Interviewer: The target is LSU ribosomal protein L18AE: MPHPTGPTDPNTEALIKAMKKKKEKFYLNLARHLAKSARSKVPVNVTKIGKFANNEPVAVPGKVLGSGEIKKPVVVYALSFSKSARRKITASGGKCLPLQDVDKKARIMI

The starting minibinder is: MSDEELAREYRRLLEELSERLPEDEEDAEYVVERMRRAGVPAEFEEYIGNPYEDPEGALDVLEYLAEMAEEAARS

Predicted starting complex, target first:
């Protein structure tokens, strides 16, 4: 089995560097989660977002999957969204936004 | 299996499921069993759910794991 070391996607590496340059705790913490190896990252499903969002935007340093249901509007920033996740979040009145645009008021969700 | 072989297998299952969705609970159980045999890790089973009721869970897992295997193959 190959032994990857950290993220290999150039877009993710660029995002990590951009966040580190901000030199603020929120962005440094987000960059730390993004730098974890692919094996260490488990995606977040829409059920967890709907259950644990608390009237704040949510930042997912990874991919959002569409398993389950979400019944309230949540603004979600993530690296990517599955087609079903995007559909379910949007159908509930939320938004799917790129992680590079994250507002530091967002809550990091893993 | 190599990461390239895993990626191909997950993409093949993804295509098959996309073309013919489960039509009852028995079909759904078969889909989950095929995913297990293909090596889908146990921690992803909650994301698969019931493919008859919500086939998008299984499609999402297969696409995600294919992407990860493709990424690993490039390293």
């Amino acid at each position: 089995m190959p032994h990857p070391t950290g993220p290999t996607d150039p877009n993710t590496e660029a995002l990590i560097k951009a966040m580190k340059k901000k030199k603020e705790k929120f962005y440094l913490n987000l960059a730390r989660h993004l730098a974890k190896s692919a094996r260490s990252k488990v995606p977040v499903n829409v059920t967890k977002i709907g259950k644990f969002a608390n009237n704040e935007p949510v930042a997912v340093p990874g991919k959002v999957l569409g398993s389950g249901e979400i019944k309230k509007p949540v603004v979600v920033y993530a690296l990517s969204f599955s087609k079903s996740a995007r559909r379910k979040i949007t159908a509930s009145g939320g938004k799917c936004l790129p992680l590079q645009d994250v507002d530091k008021k967002a809550r990091i969700m893993i | 299996m190599s990461d390239e072989e895993l990626a191909r297998e997950y993409r093949r299952l993804l295509e098959e499921l996309s073309e013919r969705l489960p039509e009852d609970e028995e079909d759904a159980e078969y889909v989950v069993e095929r995913m297990r045999r293909a090596g889908v890790p146990a921690e992803f089973e909650e994301y698969i759910g019931n493919p008859y009721e919500d086939p998008e869970g299984a499609l999402d897992v297969l696409e995600y794991l294919a992407e990860m295997a493709e990424e690993a193959a490039r390293s």

Designer: All structures and binding changes here are computed, not measured.

Interviewer: What does p.Glu63Tyr + p.Ser75Thr do? Binder Glu63, in helix 4, grazes target Lys63, while terminal Ser75 brushes target Pro4 and Thr8.

Designer: The pair is predicted to be neutral, so the starting design remains the current lead. Tyr63 finds no lasting partner, and Thr75 only skims target Arg39.

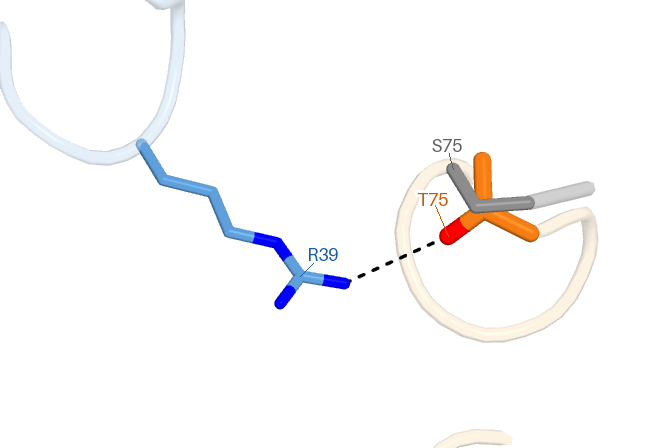
Mutation p.Ser75Thr near target Arg39, with the old binder overlaid on the new pose: old side chain gray, new orange, target blue. The close-ups each come from a single predicted structure, whose polar contacts are dashed; the text follows the consensus of the predictions, so the two can differ.

Interviewer: And p.Glu56Asp? This helix 4 glutamate rests against target Ser84 and forms a salt bridge with Arg87.

Designer: Predicted affinity increases, and the mutation is kept. Asp56 retains both partners and adds packing and a salt bridge with target Lys88. The shorter side chain probably places its charge within reach of both basic residues.

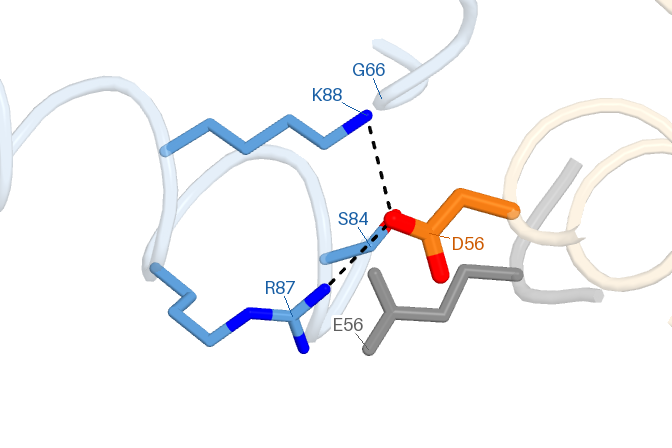
Mutation p.Glu56Asp with target Ser84, Arg87 and Lys88.

Interviewer: Nearby, binder loop residue Asp54 pairs with target Lys88 and hydrogen-bonds to the Gly68 backbone. What about p.Asp54Tyr?

Designer: It is predicted to be strongly deleterious and is dropped. No reliable binding arrangement emerges, so I can only infer that losing the charge or adding a bulky ring disrupts this patch.

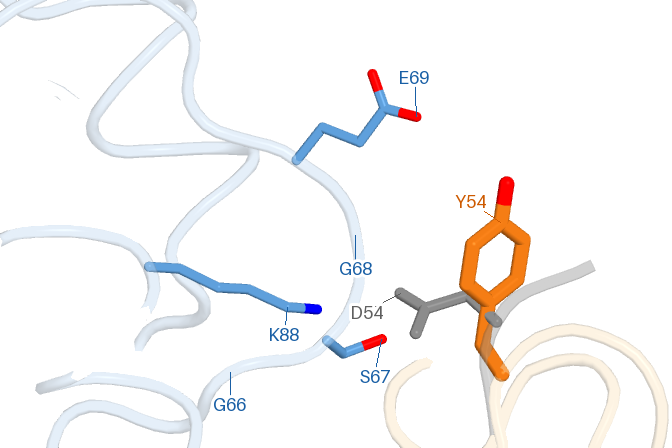
Mutation p.Asp54Tyr with target Gly68 and Lys88.

Interviewer: How does p.Glu43Ser + p.Met68Arg fare? Binder Glu43, in helix 3, has no stable contact, and Met68, in helix 4, grazes target Arg39.

Designer: This mutant is predicted to bind more tightly and becomes the current lead. Ser43 stays unengaged, while Arg68 lies against target Ala38 and Arg39 despite the neighboring positive charge. That packing may help, but neither mutation is tested alone.

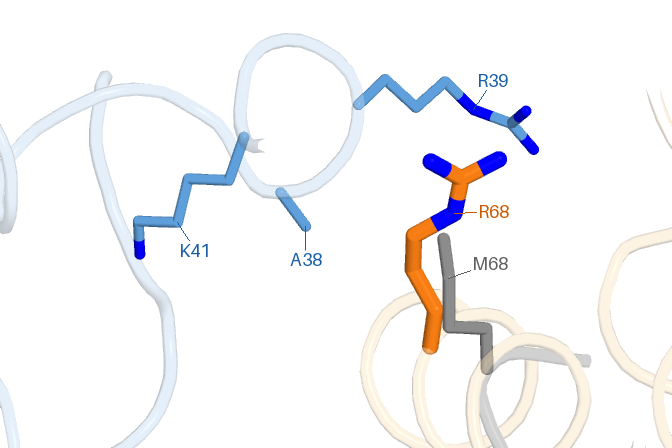
Mutation p.Met68Arg with target Ala38, Arg39 and Lys41.

Interviewer: Consider p.Tyr30Arg + p.Tyr47His. Binder Tyr30, in helix 2, lacks a regular partner. Tyr47, in helix 3, contacts target Val42, Pro43 and Asn45, hydrogen-bonding to the Pro43 backbone and, through its own backbone, to Ser67.

Designer: Together they are predicted to be beneficial, and both carry forward. His47 keeps those hydrogen bonds, adds one to target Asn45, and trades Val42 packing for Val44. Binder Arg68 also bonds to the target's Ala38 backbone. Histidine's polar ring plausibly suits this site, though Arg30 could contribute without steady contact.

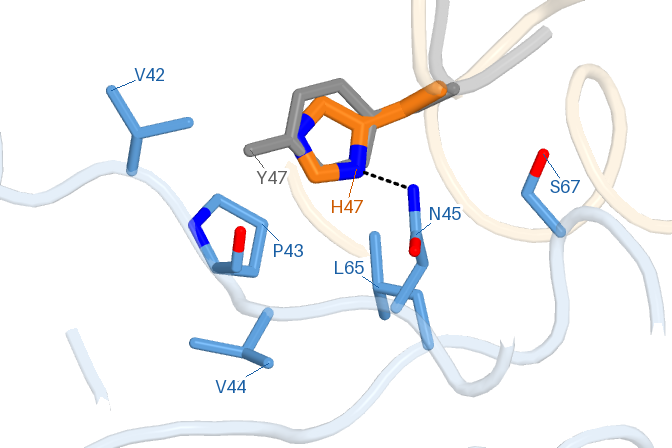
Mutation p.Tyr47His with target Pro43, Val44, Asn45 and Ser67.

Interviewer: What about p.Ser43Ile + p.Tyr64Glu? Binder Ser43 brushes target Val42, and Tyr64, in helix 4, leans on target Pro43 and Lys63.

Designer: Predicted affinity decreases, so neither stays. Ile43 packs against target Val42 and Glu64 forms a salt bridge with Lys63, but binder Arg68 loses its packing. The gains may not repay that and the missing aromatic ring.

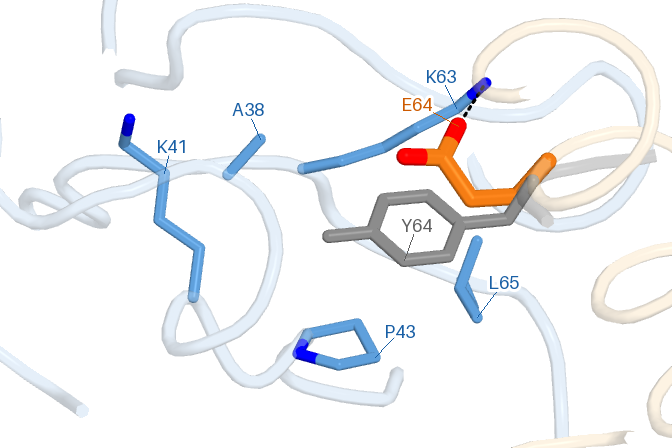
Mutation p.Tyr64Glu with target Pro43 and Lys63.

Interviewer: And p.Asp56Thr + p.Arg68Ala? Binder Asp56 bridges target Arg87 and Lys88, while Arg68 engages target Ala38 and Arg39.

Designer: The mutant is predicted to bind far more weakly and is discarded. Both replacements make only glancing contact, and binder Asp54 loses its links to target Gly68 and Lys88. Loosening two patches at once likely explains the drop.

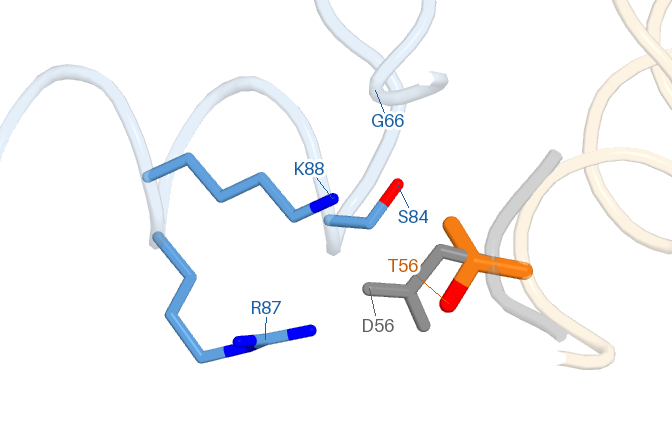
Mutation p.Asp56Thr with target Ser84, Arg87 and Lys88.

Interviewer: What happens with p.Arg68Tyr, replacing the arginine beside target Ala38 and Arg39?

Designer: It is predicted to be harmful, so arginine stays. Tyrosine loses the hydrogen bond to target Ala38 and merely skims that residue, Met1, His3 and Thr5. Its rigid ring seems to fit poorly, despite new packing elsewhere against the target's N-terminus.

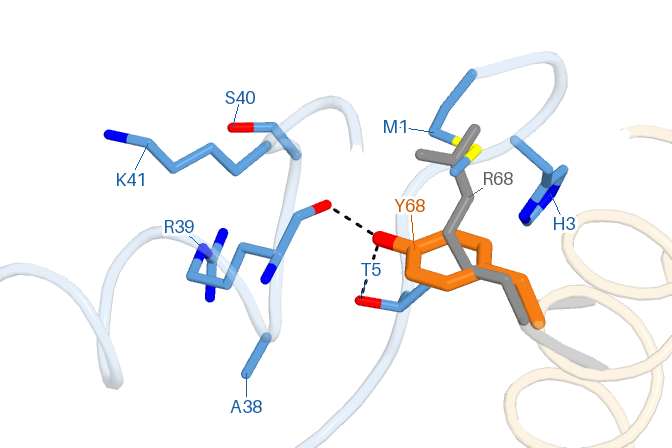
Mutation p.Arg68Tyr with target Met1, His3, Thr5 and Ala38.

Interviewer: Binder Gly57, in helix 4, just reaches target Ser67. What does p.Gly57Gln do?

Designer: Predicted affinity decreases sharply, and glycine is retained. Gln57 contacts target Gly66 and Ser67 and hydrogen-bonds to Lys88, but the binder shifts, pulling its His47 off target Pro43 and Val44. The original arrangement apparently lacks room for glutamine.

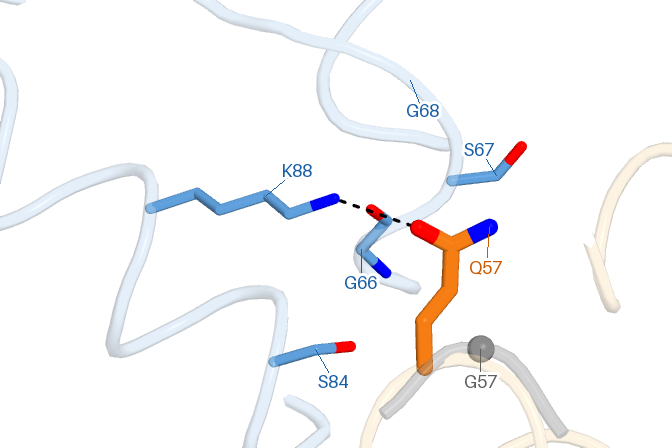
Mutation p.Gly57Gln near target Gly66, Ser67 and Lys88, with the old binder overlaid on the new pose.

Interviewer: How about p.Arg68Leu, again replacing the contact with target Ala38 and Arg39?

Designer: Leucine is predicted to be helpful and joins the current lead. It nestles against target Pro2 and Lys41, while binder Asp3, Pro41 and Asp56 gain contacts with target His3, Met1 and Lys88, respectively. A compact, branched hydrophobic group may fit better than methionine or tyrosine while avoiding arginine's charge repulsion.

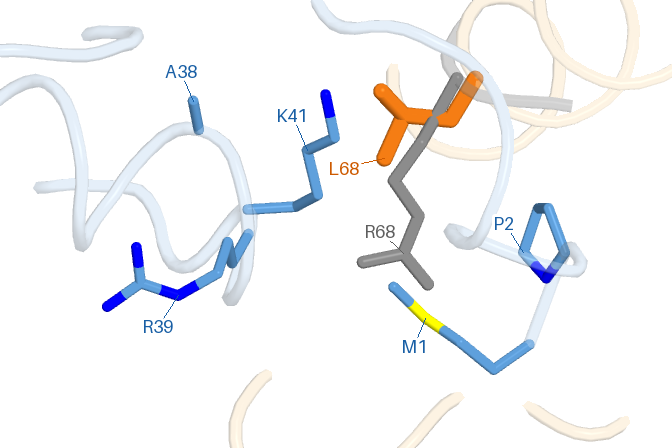
Mutation p.Arg68Leu with target Pro2, Arg39 and Lys41.

Interviewer: And p.Glu15Arg, at a helix 1 position without persistent target contact?

Designer: The charge reversal is predicted to be harmless, but is not adopted. Arg15 finds no partner either, which probably explains why little changes.

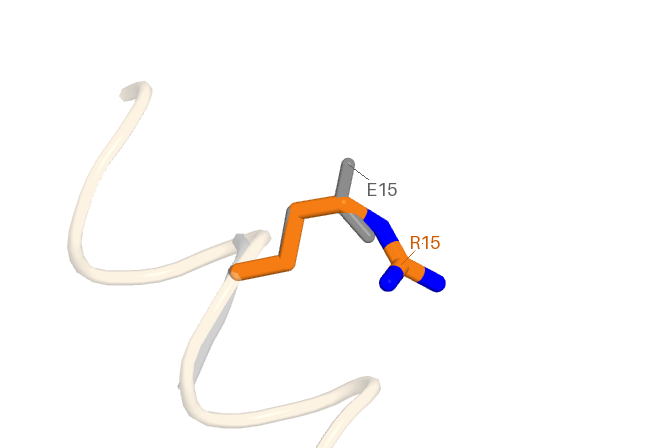
Mutation p.Glu15Arg, with no target residue near enough to draw.

Interviewer: Binder Gly49 sits in a loop, grazing target Ser67. What about p.Gly49Ile?

Designer: This mutant is predicted to bind much more weakly and is set aside. Ile49 still only grazes Ser67, so its own contacts explain little. Although contacts form elsewhere, binder His47 loses packing against target Val44 and Asn45. Perhaps the loop needs glycine's backbone freedom.

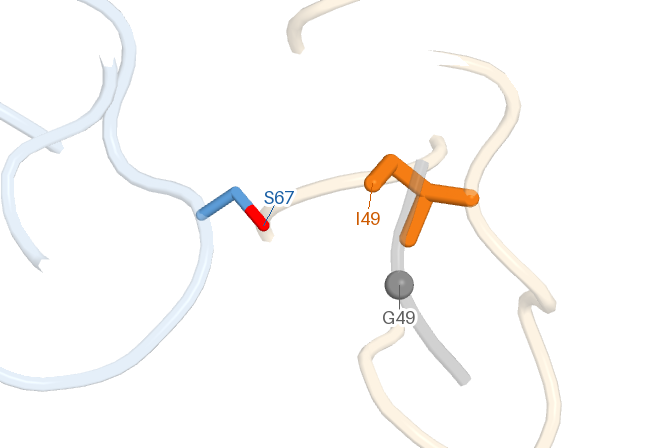
Mutation p.Gly49Ile with target Ser67.

Interviewer: What does p.Asp56Thr do alone? The aspartate touches target Ser84 and pairs with Arg87 and Lys88.

Designer: Predicted affinity decreases, so aspartate remains. Thr56 rests on target Gly66 but, being uncharged, cannot replace either salt bridge. That suggests negative charge matters here.

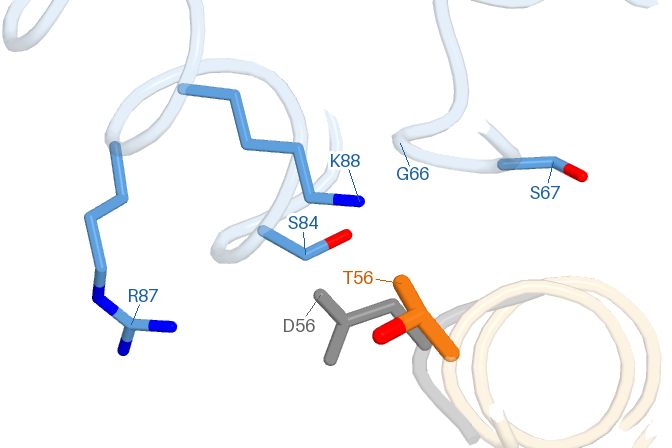
Mutation p.Asp56Thr with target Gly66, Arg87 and Lys88.

Interviewer: And p.His47Glu? The histidine lies along target Pro43, Val44 and Asn45.

Designer: It is predicted to be deleterious and is not kept. Glu47 preserves the hydrogen bonds to target Asn45 and Ser67 but loses Val44 packing and the Pro43 backbone bond. Unlike histidine and tyrosine, a charged glutamate side chain cannot donate to a carbonyl, a likely cause.

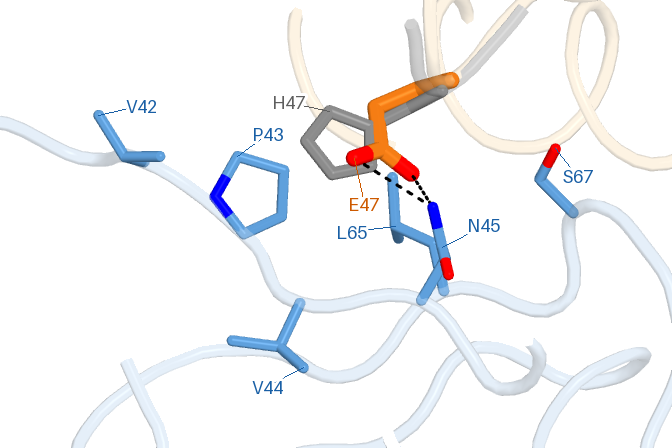
Mutation p.His47Glu with target Pro43, Val44 and Asn45.

Interviewer: In helix 3, binder Ser43 brushes target Val42, and Phe44 sits against target Pro43. What about p.Ser43Glu + p.Phe44Glu?

Designer: The pair is predicted to be very harmful, leaving the current lead unchanged. The binder cannot be placed with confidence. Earlier designs accommodate Glu43, so I suspect the loss of Phe44's hydrophobic packing, though that mutation is not isolated.

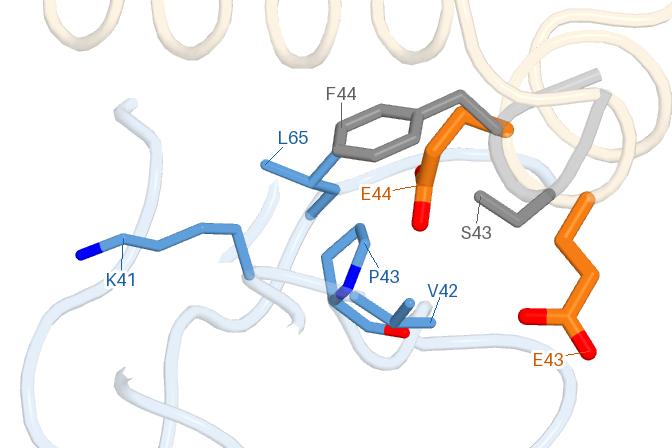
Mutations p.Ser43Glu + p.Phe44Glu near target Val42 and Pro43, with the mutant overlaid on the earlier pose.

Interviewer: And p.Tyr64Asp? The tyrosine covers target Pro43, Lys63 and Leu65 and hydrogen-bonds to the Lys41 backbone.

Designer: Predicted affinity decreases greatly, so tyrosine stays. Asp64 hydrogen-bonds to target Gly66, Ser67, Ser82 and Ser84, but leaves Pro43 and Lys63. As with glutamate here, new polar contacts seem a poor substitute for aromatic packing.

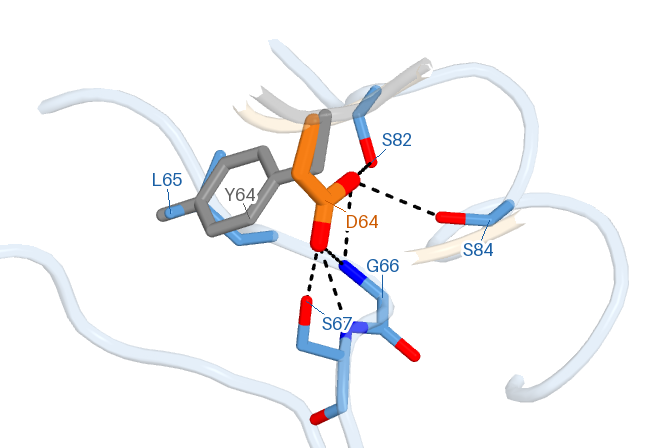
Mutation p.Tyr64Asp near target Gly66, Ser67, Ser82 and Ser84, with the old binder overlaid on the new pose.

Interviewer: Which design comes out best overall?

Designer: The one carrying p.Tyr30Arg + p.Glu43Ser + p.Tyr47His + p.Glu56Asp + p.Met68Leu. It has a confidently modelled interface and is predicted to bind far more tightly than the start.

Its sequence is: MSDEELAREYRRLLEELSERLPEDEEDAERVVERMRRAGVPASFEEHIGNPYEDPDGALDVLEYLAELAEEAARS

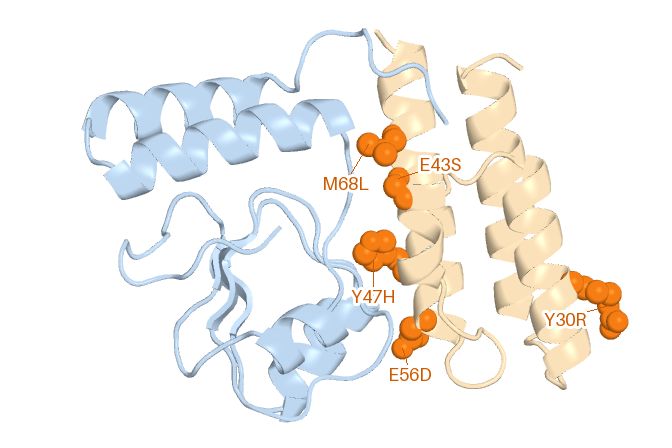
The final complex, with the target pale blue, the binder pale orange and side chains that differ from the start as orange spheres.

Interviewer: What does this target want from a binder?

Designer: The predictions favor aspartates at binder positions 54 and 56, facing the target's basic Arg87 and Lys88 patch. Around target Pro43, they favor aromatic residues at binder positions 44 and 64, plus a hydrogen-bond-donating histidine at 47. Leucine suits position 68, beside target Pro2 and Lys41. Binder Asp60 bonds to target Gly66, Ser82 and Ser84, and binder Glu67 pairs with target Lys63, though neither is tested by mutation.

The predictions argue against bulky replacements for binder Gly49 and Gly57, removing the charges at 54 and 56, and exchanging the interface rings for acidic side chains, even when new hydrogen bonds appear.